# Mutations in a minibinder against a Gfo/Idh/MocA-like protein

The target is a Gfo/Idh/MocA-like oxidoreductase N-terminal domain-containing protein, possibly a single domain of it. The binding site consists mostly of loops, together with strand and helix residues.

Target sequence: MKCSLVSFGQIEIDGRRFDHDVVIEKGRIRRRKKGPSKKQRAAYGHTPLTPDEAVPWSAPLLIVGTGASGQLPITDELYRAAAKRRVEVVARPTAEACELLAAADRKSVAAILHVTC

Starting minibinder, 67 residues: QSLLQRMNEGMVEYIQKFVDRGAKPSKRMLELIEEFKRNGPSEELFKAMESELSKLMRENPDAIPDQ

Here is the predicted structure of the unmutated complex.
């Protein structure tokens, strides 16, 4: 899967450009819906990634792109939910997350990619 | 156009969305935007803008663009 952060706030995946956060699950791309996590924004200064979102738990590896600036917080609850499901979480700035995603077998990985700060 | 140019441009565009929603960037942020326009991109300038953007977001939570 080809993935590149092409500018601040813009990601290209398999030739398609998106100006918002995305979720990749089973080789399909959907918009990340932050709504459930917005409740915790005050505590973190940014809307964090929480397990209350539609997190893609279907693969043994979840790659989290933490943004162009690497500032996406990931809650302890997210890590605990992953551990309960035996899903490994690898969090990296989104440009690096794209490299990991490109090197991975599509069937073995899901991703959440934050594209701004 | 280089990746760094696109990153600085993209950040300025993102900051404009806050302005469009009624937020007021700091004087420092406005100076950084003008420096970008005059002198082009740099990693130092981008990082300075990141710091000011974090402040803008903390001070203006209702202006943060939704997806």
């Amino acid at each position: 899967m080809k993935c590149s952060l092409v500018s601040f706030g813009q990601i290209e995946i398999d030739g398609r450009r998106f100006d918002h956060d995305v979720v990749i699950e089973k080789g399909r791309i959907r918009r990340r819906k932050k709504g459930p996590s917005k409740k915790q924004r005050a505590a973190y200064g940014h809307t964090p990634l929480t397990p209350d979102e539609a997190v893609p738990w279907s693969a043994p590896l979840l790659i989290v792109g933490t943004g162009a600036s690497g500032q996406l917080p990931i809650t302890d609850e997210l890590y605990r939910a992953a551990a309960k499901r035996r899903v490994e979480v690898v969090a990296r700035p989104t440009a690096e997350a794209c490299e990991l995603l490109a090197a991975a077998d599509r069937k073995s990985v899901a991703a959440i990619l934050h594209v701004t700060c | 156009q280089s990746l760094l140019q696109r990153m600085n441009e993209g950040m300025v565009e993102y900051i404009q969305k806050f302005v469009d929603r009624g937020a007021k960037p700091s004087k420092r942020m406005l100076e950084l935007i003008e420096e970008f326009k005059r002198n082009g991109p740099s990693e130092e300038l981008f990082k300075a803008m990141e710091s000011e953007l974090s402040k803008l977001m903390r001070e203006n939570p209702d202006a943060i663009p939704d997806q």

All structures and binding effects here are computed, and would need confirmation by experiment.

In the starting design, binder M7, M11 and Y14 in helix 1 and F46 in helix 3 gather around target F8. Binder R6 hydrogen-bonds to the backbone of target V6, and binder D66 forms a salt bridge with target K38. Each variant is built on and compared with the template, the best design so far. All mutations are in the binder.

## Y14L+Q67D

Y14 rests against target F8 and T116, while Q67, at the end of the C-terminal loop, grazes target H20, D21, R31, R32 and K34. Following Y14L+Q67D, the binder is predicted to bind far less tightly, and the template stays. No reliable bound structure emerges. Losing the aromatic ring or placing an acid near target D21 could each be responsible.

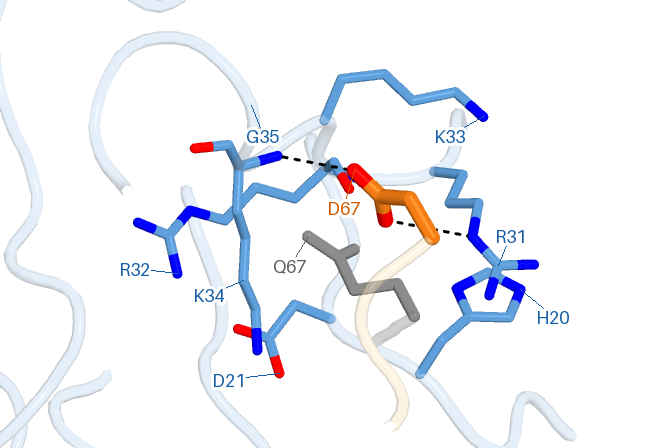
Q67D near target H20, D21, R31 and K34, with the old side chain gray, the new one orange and target residues blue. Each close-up shows one of several predicted models, with close polar atoms joined by dashes; a bond that most other predictions lack is treated as absent in the text.

## K27P+Q67N

K27 in helix 2 has no persistent target contact, and Q67 has only glancing ones. The K27P+Q67N variant shows no predicted gain or loss and is set aside. P27 also makes no lasting contact, and N67 only brushes the target around D19 and K34, consistent with a largely unchanged interface.

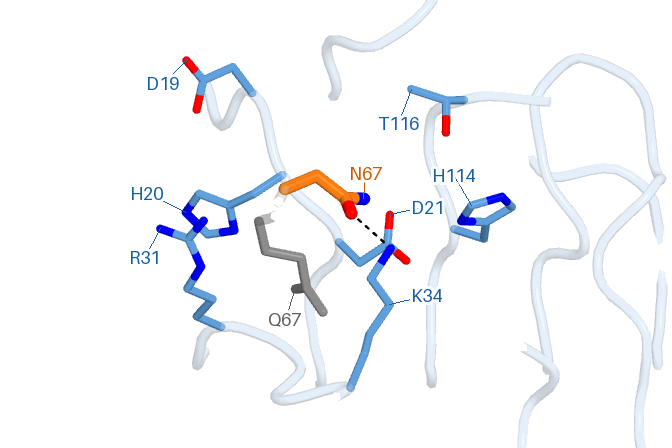
Q67N with target D19, H20, D21, R31, K34 and T116.

## M7Q+I64L

M7 lies against target S7 and F8, and I64 in the terminal loop against target R41. Carrying M7Q+I64L, the binder is expected to bind far worse than the template, which is retained. The variant cannot be placed on the target with confidence. A polar amide may disrupt the nonpolar cluster around target F8, although I64L could contribute.

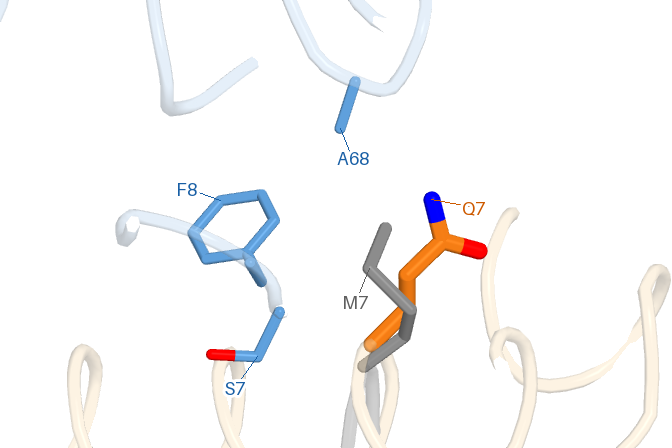
M7Q with target S7, F8 and A68.

## E50K+L53K

In helix 3, E50 hydrogen-bonds to target S69, and L53 lightly touches target F8 and C117. With E50K+L53K in place, modelled binding is far worse, and the pair is dropped. The bound arrangement is uncertain. Reversing the charge beside target S69 and adding a charge beside target F8 are both plausible costs.

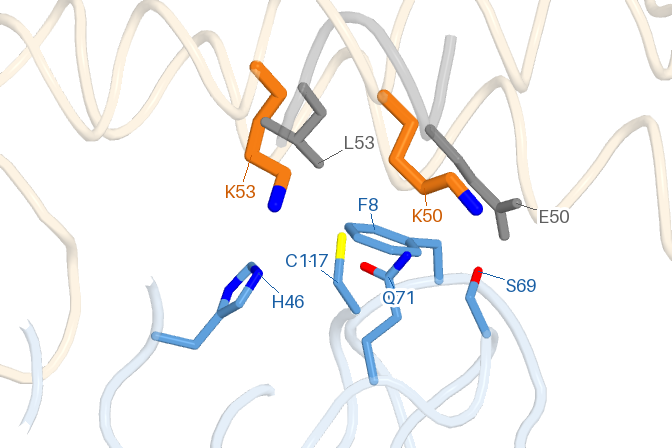
E50K+L53K with target F8, H46, S69, Q71 and C117.

## Q67N

This mutation alone shortens the terminal amide that skims target H20, K34 and their neighbors. The variant roughly matches the template in predicted binding and is not kept. N67 settles against target H20, and its backbone hydrogen-bonds to target K34. The backbone of binder P61 also bonds to target R41. Such bonds may add little when they replace bonds to water.

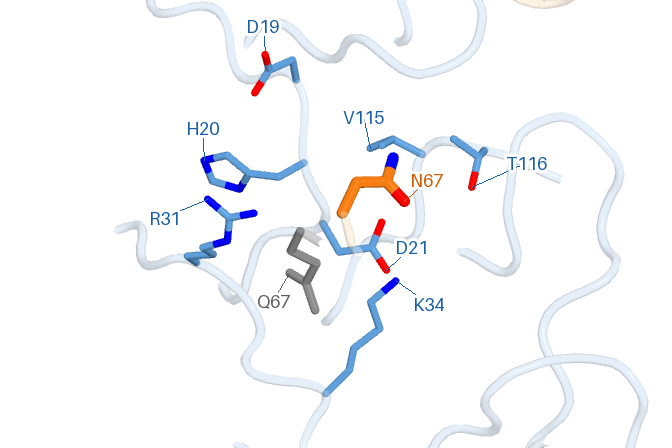
Q67N with target D19, H20, K34, V115 and T116.

## G10I+Q67W

G10 in helix 1 just reaches target F8, and Q67 sits loosely against a largely charged patch. If G10I+Q67W is introduced, the target is predicted to find the binder a far looser partner, so the template stands. No dependable complex is obtained. Both mutations add bulk, which might crowd target F8 or fit poorly in the polar patch.

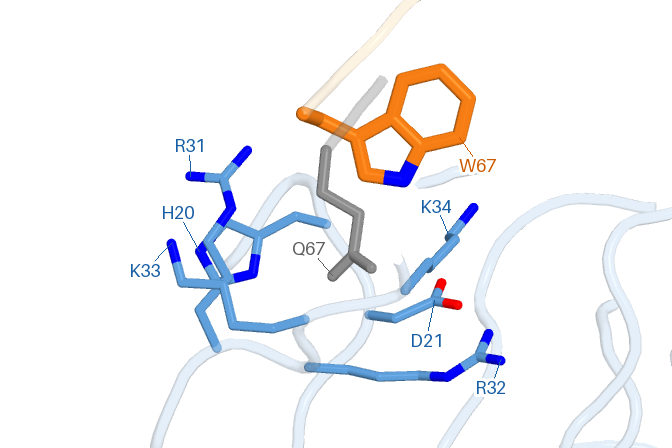
Q67W, with the variant laid onto the earlier design's pose, near target H20, D21, R31 and K34.

## M57V+Q67L

M57 in helix 3 contacts target H46 and C117, while Q67 is only weakly engaged. Following M57V+Q67L, the binder is expected to bind about as tightly as the template, which remains. V57 keeps target H46 but loses C117, and L67 has no stable contact. Binder L53 now presses against target F8, possibly compensating.

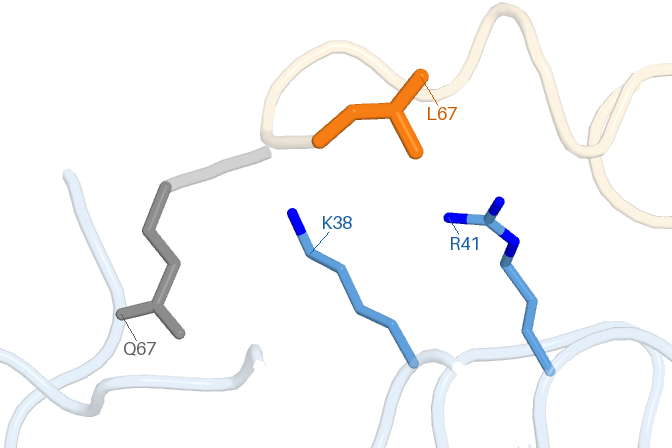
Q67L, with the old binder laid onto the new pose, near target K38 and R41.

## L3Y+E50Y

L3 in helix 1 grazes target L5 and V6, and E50 supplies the hydrogen bond to target S69. The L3Y+E50Y variant is predicted to bind worse and is dropped. Y3 brushes target L5 and A95. Y50 lies against target S69, Q71 and C117 and hydrogen-bonds to the C117 backbone. However, binder M57 loses target H46, and binder D66 loses its salt bridge to target K38. The larger side chains may shift the binder, gaining local contacts at the expense of others.

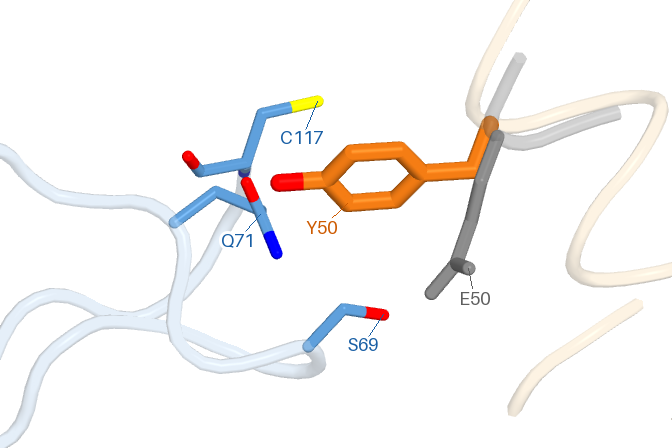
E50Y with target S69, Q71 and C117.

## S54D+I64T

S54 in helix 3 lightly touches target Q71, and I64 leans on target R41. Carrying S54D+I64T, the binder is computed to bind much like the template, and neither mutation is retained. D54 skims target H46 and Q71, while T64 hydrogen-bonds to target R41, perhaps an even trade for the earlier packing. Binder L3 and Y14 gain packing with target V6 and C117, respectively, without evident benefit.

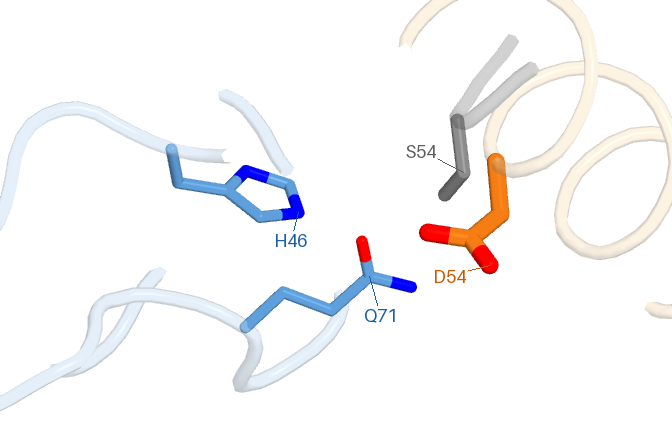
S54D with target H46 and Q71.

## S54H+Q67K

S54 and Q67 make only marginal contacts, with target Q71 and the patch around target R31, respectively. With S54H+Q67K in place, predicted binding is worse, and the template stays. H54 sits against target Q71, but K67 keeps only a faint contact with target R31. Repulsion from that lysine- and arginine-rich stretch is possible, though H54 may share the cost.

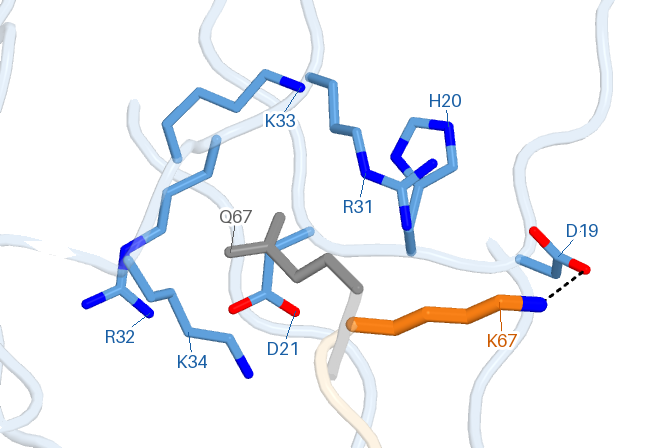
Q67K with target D19, H20, D21 and R31 through K34.

## E13R

E13 in helix 1 has no sustained contact with the target. The E13R variant outperforms the template in predicted binding and becomes the new template. R13 hydrogen-bonds to target S7, next to F8. Arginine's length and hydrogen-bond donors probably let it engage a hydroxyl that glutamate leaves unused.

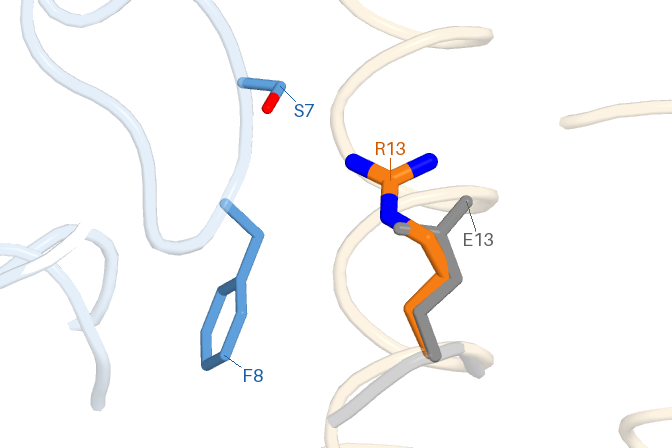
E13R with target S7 and F8.

## R6H+L53M

R6 bonds to the backbone of target V6 and lies along target S7, and in this template L53 contacts target C117. If R6H+L53M is introduced, the binder is expected to be a looser partner, so the pair is discarded. H6 stays against target S7 and bonds to it through its own backbone, but the bond to target V6 disappears. M53 only grazes target C117. Either loss could explain the decline.

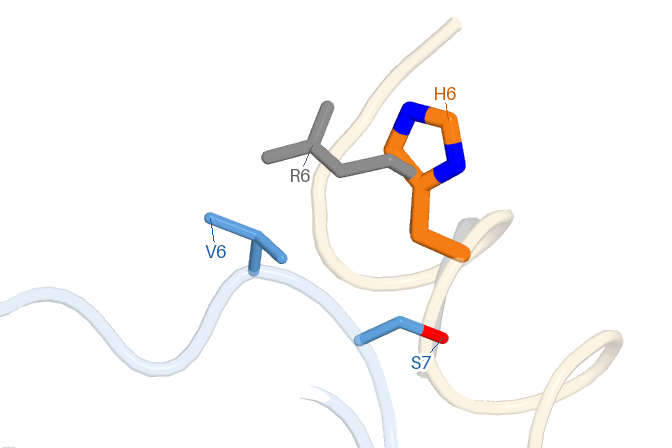
R6H with target V6 and S7.

## Y14K

The ring of Y14 lies against target F8 and T116. Following Y14K, the binder is predicted to bind far less tightly, and tyrosine is kept. No trustworthy bound structure results. This single mutation isolates position 14, where a flexible, charged side chain is likely a poor replacement for a ring beside a phenylalanine.

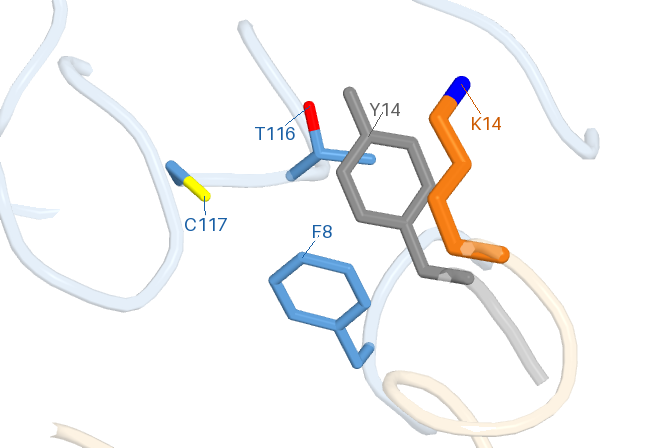
Y14K with target F8, T116 and C117.

## L3Y+Q67N

L3 skims target L5 and V6, and Q67 loosely touches its polar patch, now along with target V115 and T116. The L3Y+Q67N variant is predicted to bind better and becomes the template, retaining E13R. Y3 still makes only light contacts, with target L5, V6 and A95. N67 hydrogen-bonds to the backbone of target D19 and, through its own backbone, to target K34, while binder L53 loses its packing with target C117.

The new bonds may secure the binder's tail. Yet Q67N alone is neutral in the starting design, so the gain cannot be assigned to either mutation.

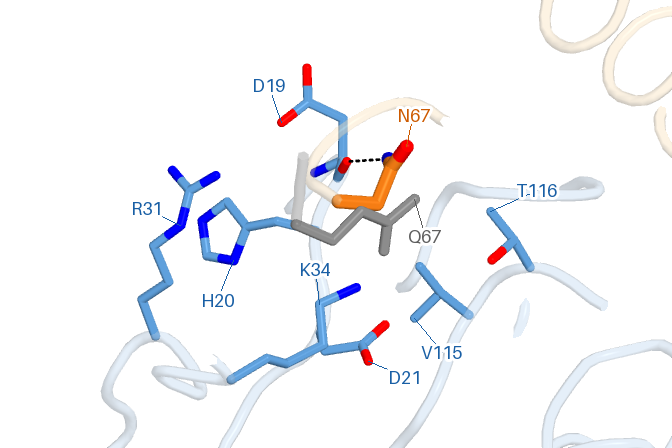
Q67N with target D19, H20, D21, K34 and T116.

## Y14I

Y14 still contacts target F8 and T116, and this substitution is nonpolar. Carrying Y14I, the binder is modelled to bind worse than the template, which is unchanged. I14 keeps both partners and binder L53 gains target F8, but packing is lost between binder E50 and target S69 and between binder M57 and target C117. Hydrophobicity alone seems insufficient, and the ring's size and shape may help seat the binder.

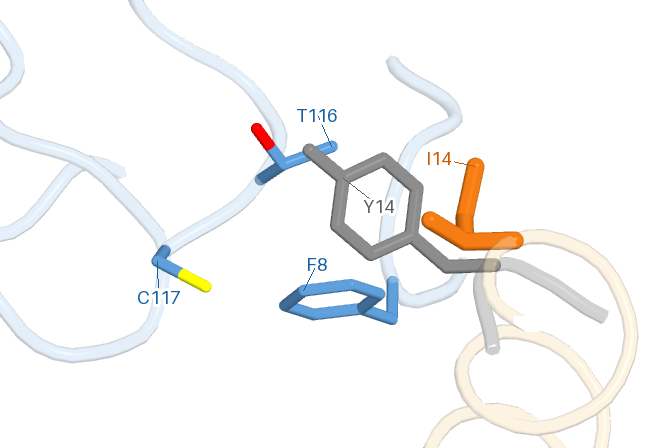
Y14I with target F8, T116 and C117.

## N8H+S51E

Neither N8 in helix 1 nor S51 in helix 3 touches the target consistently. With N8H+S51E in place, predicted binding is better, and both mutations join the template. H8 and E51 also lack stable target contacts, so the interface does not explain the gain. An effect on helix stability or overall charge is conceivable.

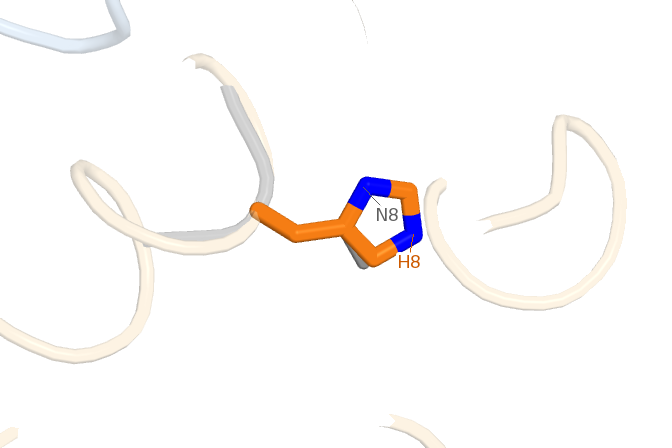
N8H, with no target residue close enough to be drawn.

## F18M

F18 in helix 1 makes no persistent target contact. The F18M variant falls far short of the template in predicted binding and is rejected. M18 does not engage the target either, but the backbone bond from binder N67 to target K34 is lost. That change hardly explains so large a decline, and F18 may instead support the binder's own fold.

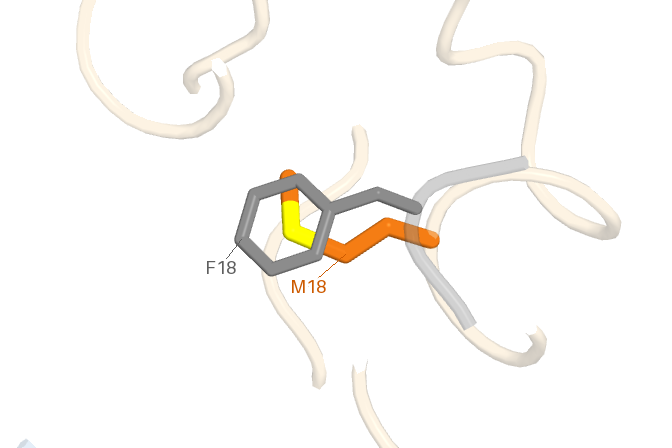
F18M, with no target residue near enough to be drawn.

## L3Y+N8H+E13R+S51E+Q67N

The best design overall carries these five mutations and is predicted to bind far better than the starting design, with a confidently modelled interface.

Final sequence: QSYLQRMHEGMVRYIQKFVDRGAKPSKRMLELIEEFKRNGPSEELFKAMEEELSKLMRENPDAIPDN

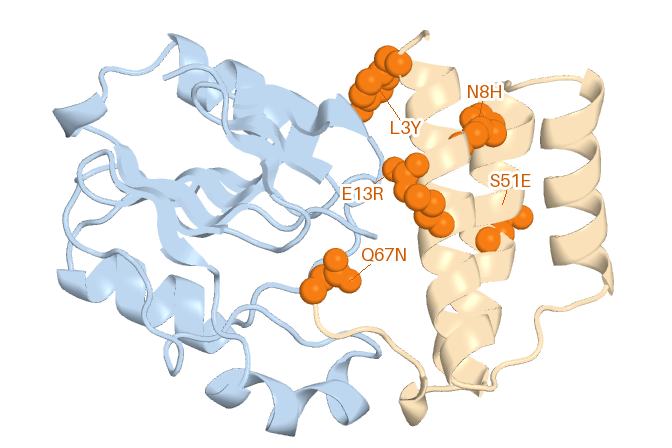
The whole final complex, with the target pale blue, the binder pale orange and side chains that differ from the start as orange spheres.

The predictions favor a nonpolar cluster around target F8, supplied by binder M7, M11, Y14 and F46. Position 14 has the clearest evidence, with tyrosine preferred to isoleucine and strongly preferred to lysine. Binder L53 and M57 extend this surface to target C117, and M57 also reaches target H46.

Around the cluster, the favored side chains are polar: arginines at binder positions 6 and 13 for the target V6 backbone and S7, glutamate at 50 for target S69, and aspartate at 66 for target K38. Asparagine at 67 links the tail to target D19 and K34, although a gain appears only alongside binder Y3 and R13. Binder H8 and E51 are favored as a pair despite lacking direct contacts.

The predictions argue against replacing the binder's aromatic rings at 14 and 18. Less certainly, because the mutations come in pairs, they disfavor polar or charged residues at 7 and 53, bulk at 10, lysine or tyrosine at 50, and charged or very large residues at 67. Added contacts alone do not ensure better predicted binding, particularly when established ones are lost.